Nanobody swaps against a DUF6093 family protein

Target, from Propionibacterium freudenreichii: MAAMTPEMLHKARAAFESTLTDTVTITRPTGTHLDANKTRVTDWTPVWTGAGLVQQSSWQTAVIDKAGLAKIVTTHIAKLPVSADVKPGDRITVTDSLDPANQHTWQVGADHSQGWAVLRRMQVDPV

Starting nanobody: QVQLAESGGGLVQAGGSLRLSCAASGRGYIIVNMGWFRQAPGKERDFVAGIVVSNGKTYYADSVKGRFTITRDNYKNTLYLQMDSLKPEDTAVYYCKGRVISLDTLQRQSVWGQGTLVTVSS

This is the structural model for those sequences.
Amino acid sequence: MAAMTPEMLHKARAAFESTLTDTVTITRPTGTHLDANKTRVTDWTPVWTGAGLVQQSSWQTAVIDKAGLAKIVTTHIAKLPVSADVKPGDRITVTDSLDPANQHTWQVGADHSQGWAVLRRMQVDPV
Amino acid sequence: QVQLAESGGGLVQAGGSLRLSCAASGRGYIIVNMGWFRQAPGKERDFVAGIVVSNGKTYYADSVKGRFTITRDNYKNTLYLQMDSLKPEDTAVYYCKGRVISLDTLQRQSVWGQGTLVTVSS
């Protein structure tokens, strides 16, 4: 496949970003403090707000719980514009969505964006 | 630039039906999602129904589930709201909303129509 021209890349970004239906806020751990119970808690600082979408991955993983029972768990991916200020360790909160089931906070894990020119893809887990 | 125009509002008796339309016009944008909101006198503007353009998924407020149906005609670029089994509490100005992305800048914006009045009499 031929390399993408700047115009082709711009159009691809527009098309991809048109599928990001939600608004998200990204918060970053920037320190800790003690709460009233003298428990150390993380300071979460907002670093970015913009378009996003958290989706269930197309594949499922089985895990064994503490009781030895197998259960199916799903992997989630946060999709974001290339301009998003996100890295592993951050949290993503869906602050506006047409789907109320999406309004959760997610813990950001691995970055799966390698080689992608039009999106950020971050593995996330429910908080 | 994108513009939204609602039509189809009016006076109807409880139990009746209305069909609202929202025509989208303009160039240089992609519509991300569209939806209907309503505002009764003295109340905040509330979500009614929405549709994601890329995959066609629809979402409804609990108060209208089973009575209202949102659809979109891709060829006419027109959003519809079929409202059945209308109740007096459905009386409101109904607004069409679009969330769009500029093809040139990739910036997003929300665009609102001017509203259409629906009055449901008992």

The target site includes a helical face (H10, R13, A14, A15, E17, S18), loop residues L20, T21, L98 and D99, and strand residues D22, T23, A51 and D96. The binder's CDR3 runs along the helix, CDR1 reaches S18 and T21, and CDR2 meets T21, L98 and D99. Numbering is sequential along each chain, without an antibody numbering scheme.

All structures and effects on binding here are computed, not measured. Each round alters the baseline, the best binder so far, which begins as the starting nanobody.

Round 1. Problem: If you try L106I in CDR3, what predicted outcome would you anticipate? Solution: A large decline. L106 rests against target H10, R13 and A14, whereas the variant cannot be placed reliably. Isoleucine is just as greasy but branches nearer the backbone, so shape probably matters here.

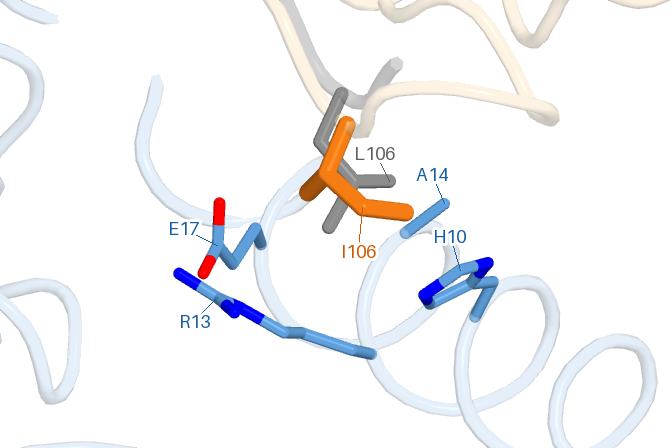
L106I beside target H10, R13, A14 and E17, with the old side chain gray, the new one orange and target residues blue. The close-ups each come from a single predicted structure, whose polar contacts are dashed; some don't hold up in repeat predictions, and the text doesn't count them.

Round 2. Problem: Do I51S in CDR2 and L106P in CDR3 weaken the modelled interaction? Solution: Yes, severely, and the docking becomes uncertain. Binder I51 only grazes target L98, though serine might disturb the nanobody's own packing. Proline shortens the reach of position 106 toward the helix and constrains the backbone. Either could be responsible.

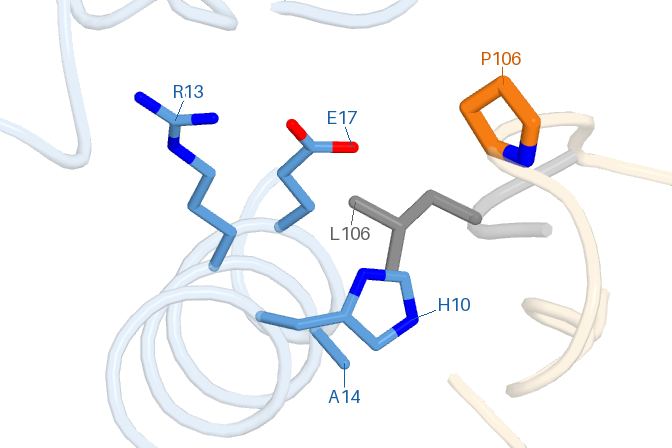
L106P, laid onto the baseline pose, beside target H10, R13, A14 and E17.

Round 3. Problem: Suppose V32P in CDR1 and Y59L in CDR2 are introduced. What happens to predicted binding? Solution: It weakens greatly, with no dependable placement. V32 sits against target S18 and T21, and Y59 covers target L98 and D99. Proline may distort CDR1 and leucine lacks tyrosine's broad ring, but their effects cannot be separated.

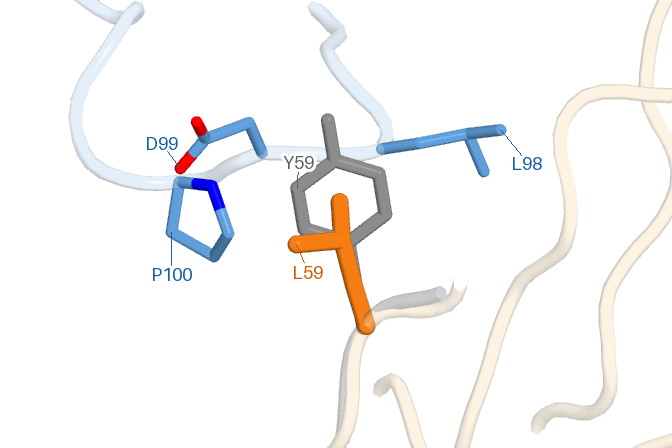
Y59L beside target L98, D99 and P100.

Round 4. Problem: What would you expect from I51L in CDR2 with I101V in CDR3? Solution: A steep decline in predicted binding, leaving the arrangement unresolved. Binder I51 is marginal to the interface, while I101 leans on target S18. The shorter valine may fall short of the helix, although I51L could also contribute.

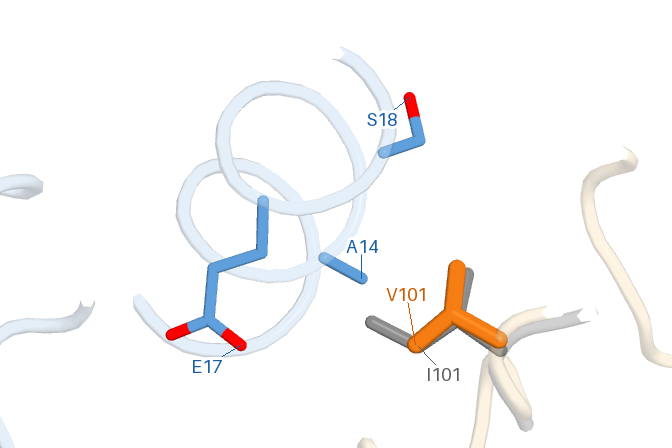
I101V beside target A14, E17 and S18.

Round 5. Problem: Do S54R in CDR2 and I101V in CDR3 weaken the predicted interaction? Solution: Yes, sharply, and no trustworthy complex emerges. S54 just brushes target T19, where a long, charged arginine may fit poorly. Sharing I101V with round 4 casts suspicion on valine without isolating it.

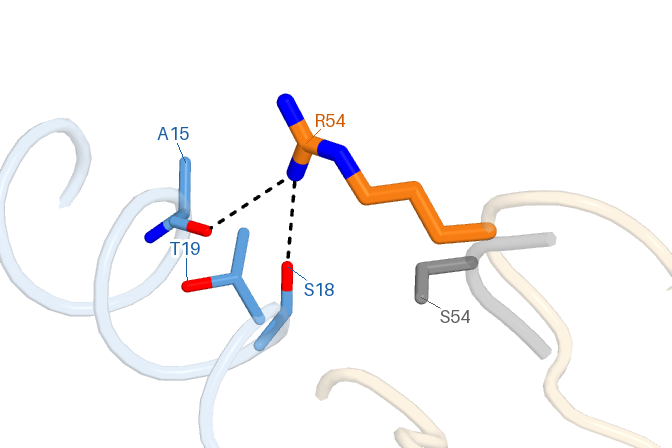
S54R beside target A15, S18 and T19.

Round 6. Problem: Suppose CDR3 receives L106F. How does modelled binding respond? Solution: It weakens, though less than with isoleucine, and the placement is again unreliable. A rigid aromatic ring may be awkward against target H10, R13 and A14. Hydrophobicity alone seems insufficient to replace leucine.

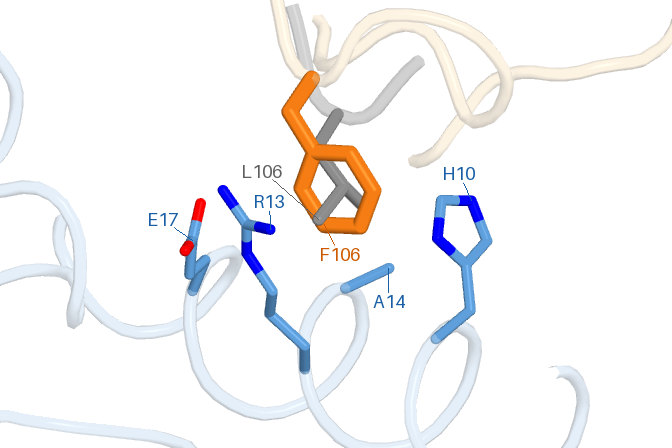
L106F beside target H10, R13, A14 and E17.

Round 7. Problem: If you try V52I in CDR2 with I101L in CDR3, what prediction would you anticipate? Solution: An improvement, and both swaps enter the baseline. I52 keeps valine's contact with target T21. L101 extends beyond target S18 to A14 and E17, although binder V32 loses touch with S18. Wider coverage of the helix plausibly helps, but neither swap is tested alone.

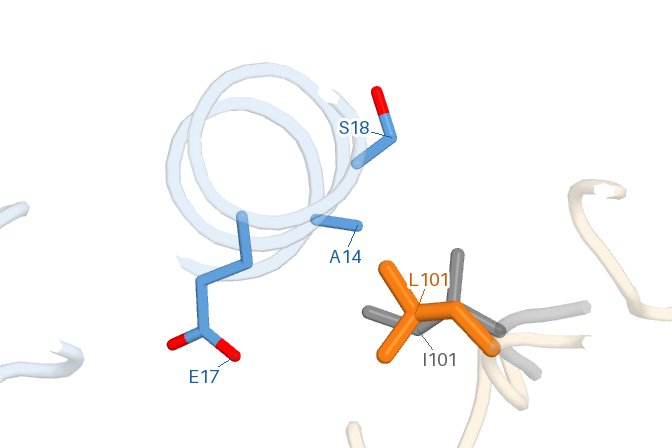
I101L beside target A14, E17 and S18.

Round 8. Problem: Does G50S in CDR2 weaken the computed interaction? Solution: Yes, drastically. G50 lies at the edge of contact with target L98, and the serine variant has no convincing docked position. Glycine may leave room that even a small side chain would crowd.

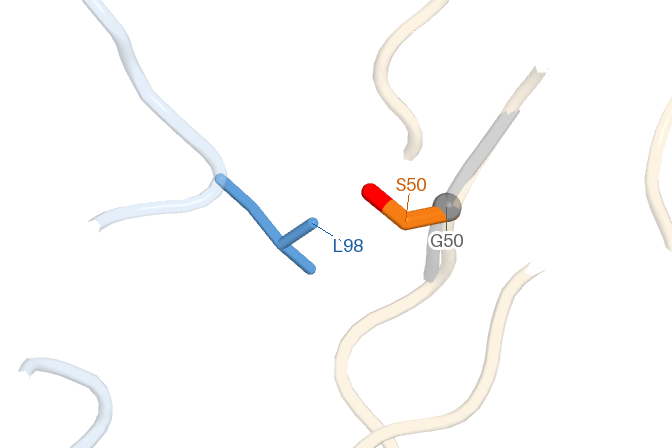
G50S, laid onto the baseline pose, beside target L98.

Round 9. Problem: Suppose G50S is paired with D104E in CDR3. What happens to predicted binding? Solution: It falls heavily, and the geometry is uncertain. Baseline D104 hydrogen-bonds to target H10 through its backbone, which glutamate could also do. G50S near target L98 already causes a large loss alone, so this says little about D104E.

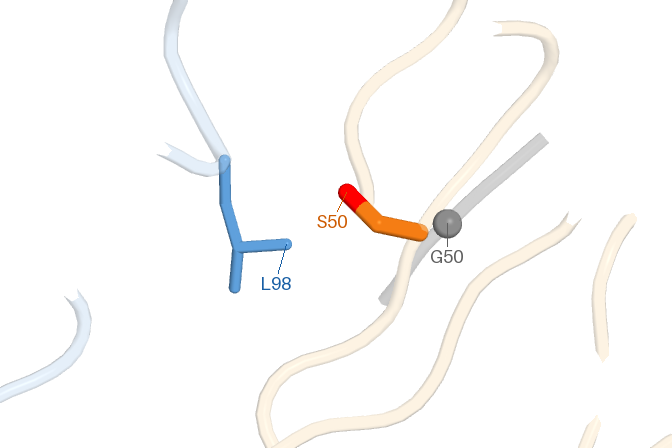
G50S beside target L98.

Round 10. Problem: What outcome would you anticipate for S102D in CDR3? Solution: Essentially no change in predicted binding, so the baseline keeps serine. Neither residue makes lasting contact with the target, and the added charge presumably finds nothing to attract or repel.

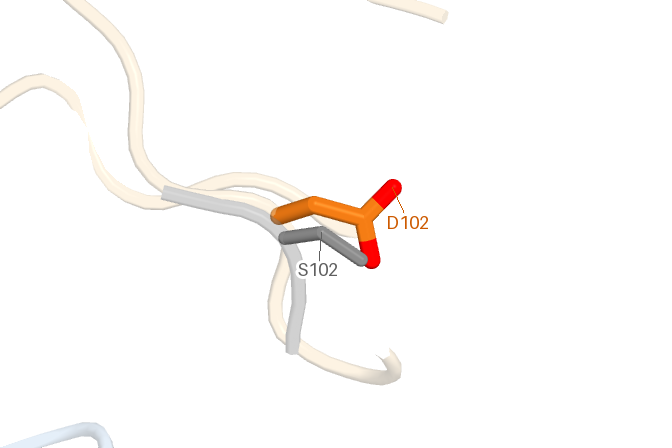
S102D, with no target residue close enough to draw.

Round 11. Problem: Do L103H and L106V, both in CDR3, weaken the modelled interaction? Solution: Yes, greatly, and the binder's position becomes doubtful. Baseline L103 bonds to target H10 through its backbone, while L106 uses its side chain against the helix. Valine branches early, as isoleucine does in round 1, making it the likelier cause, though histidine is not cleared.

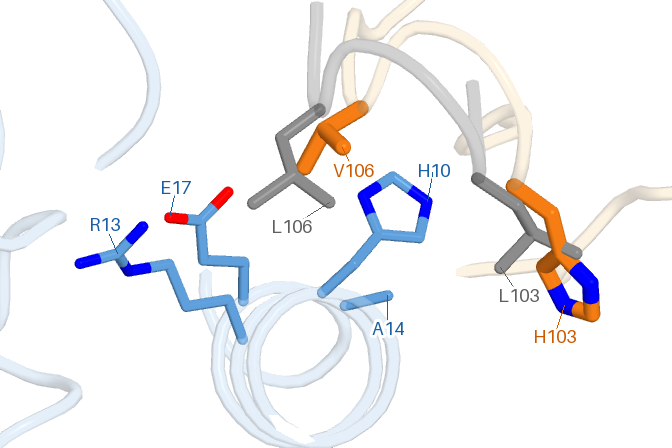
L106V and L103H beside target H10, R13, A14 and E17.

Round 12. Problem: Suppose R108H is introduced into CDR3. What happens to predicted binding? Solution: It improves, and H108 joins the baseline. Arginine hydrogen-bonds to the backbone of target E17 and L20 and touches target A51. Histidine keeps the A51 contact, and both bonds to and rests against E17. Elsewhere, binder V32 regains target S18, binder N33 bonds to the backbone of target T21, and binder K97 forms a salt bridge with target D96. The compact ring may let the whole binder settle more snugly.

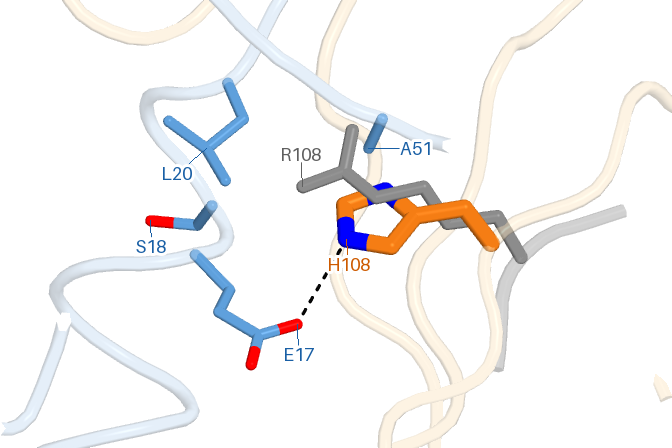
R108H beside target E17, S18, L20 and A51.

Round 13. Problem: If you try D104S in CDR3, what would you expect? Solution: Essentially unchanged predicted binding, and aspartate stays. In this comparison both residues merely skim target H10. The negative charge appears dispensable, consistent with the earlier bond coming from the backbone.

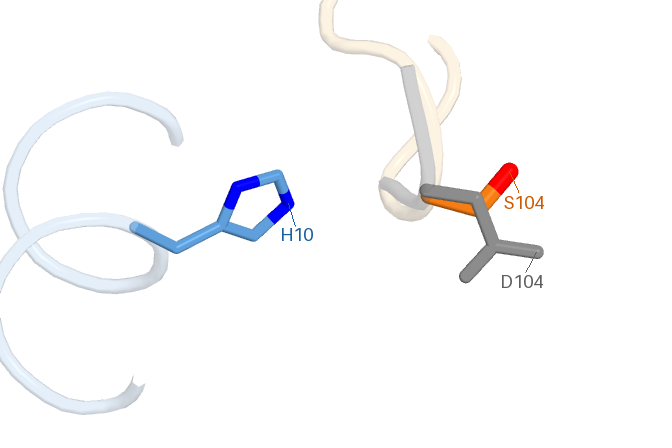
D104S beside target H10.

Round 14. Problem: Do G50P in CDR2 and H108R in CDR3 weaken the predicted interaction? Solution: Yes, by a wide margin, with no credible docking. The reversal removes histidine's ring from target E17 and A51, but earlier baselines dock with arginine. Proline is therefore the stronger suspect, replacing the glycine near target L98 where serine is already costly.

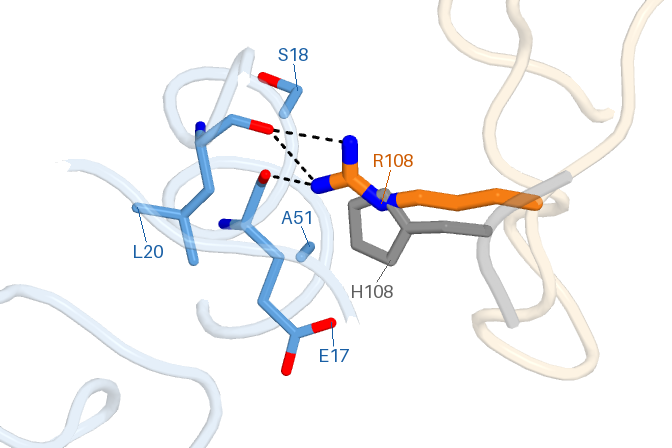
H108R beside target E17, S18, L20 and A51.

Round 15. Problem: Suppose CDR1 receives I30R and N33S. What happens to modelled binding? Solution: It improves, and both swaps pass into the baseline. R30 lies against target S18, as isoleucine does. S33 gives up asparagine's bond to the backbone of target T21 and retains only a glancing contact with target L98. These contacts do not explain the gain, and neither swap can be credited alone.

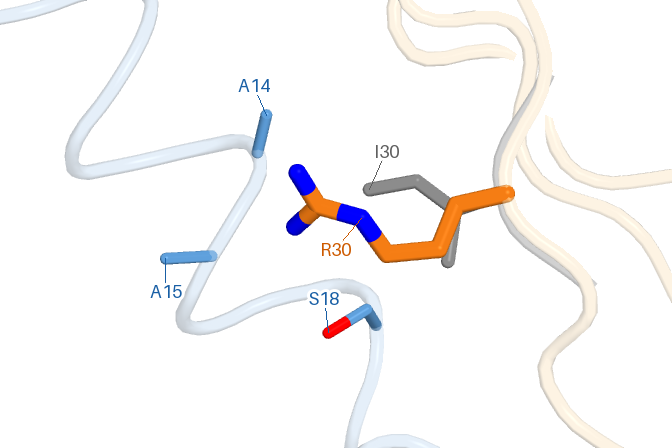
I30R beside target A14, A15 and S18.

Round 16. Problem: What would you anticipate from G50F in CDR2 with R99Y in CDR3? Solution: A large decline in predicted binding, without a reliable placement. Binder R99 lies along target T21 and D22, hydrogen-bonds to T23 and the T21 backbone, and forms a salt bridge with D96. Uncharged tyrosine cannot supply that bridge, while phenylalanine may crowd the space near target L98. Either swap could account for the loss.

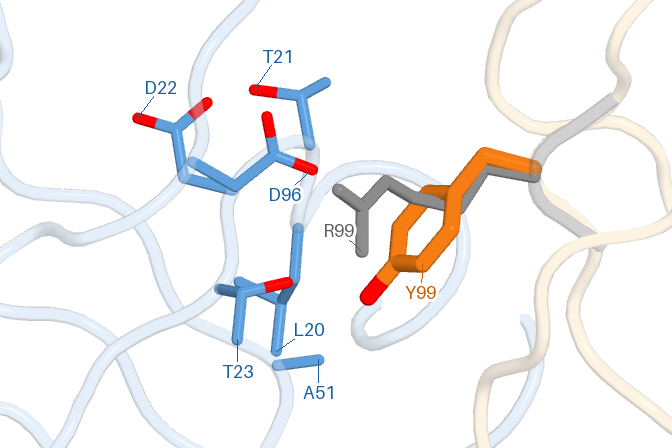
R99Y, laid onto the baseline pose, beside target L20, T21, D22, T23, A51 and D96.

The best design overall comes from round 15 and carries I30R, N33S, V52I, I101L and R108H. Its interface is modelled with confidence, and its predicted binding is far better than that of the starting nanobody.

Final nanobody: QVQLAESGGGLVQAGGSLRLSCAASGRGYRIVSMGWFRQAPGKERDFVAGIIVSNGKTYYADSVKGRFTITRDNYKNTLYLQMDSLKPEDTAVYYCKGRVLSLDTLQHQSVWGQGTLVTVSS

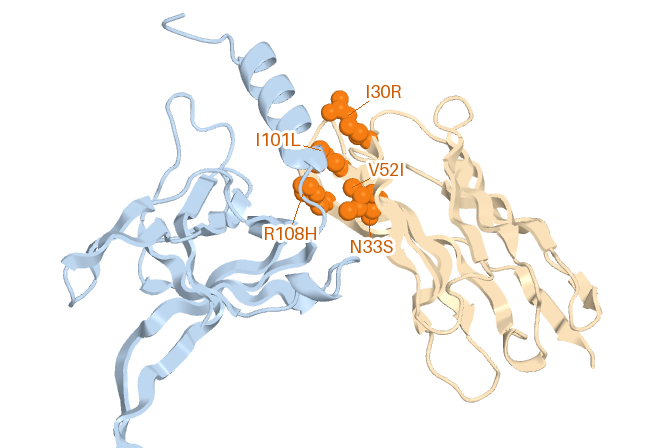
The final complex, with the target pale blue, the binder pale orange and side chains that differ from the start as orange spheres.

Along the target helix, the predictions favor leucine at binder position 106 against H10, R13 and A14, and histidine at 108 against E17 and A51. The best design also spreads L101 across target A14, E17 and S18. Binder positions 103 and 104 reach target H10 through their backbones, and the side chains at 102 and 104 show some freedom.

Beyond the helix, the favored model offers positive charge to target D96 through binder K97 and R99, with R99 also bonding to target T21 and T23. Binder V32 and I52 supply aliphatic contact at target T21, and the rings of binder F47 and Y59 cover target L98. Binder R30, against target S18, and S33 are supported only as a pair.

The predictions argue most directly against isoleucine or phenylalanine at binder position 106 and against replacing binder G50, where even serine is costly. Valine at 101, proline at 32 and the loss of binder Y59 or R99 also warrant caution, though that evidence comes only from combined swaps.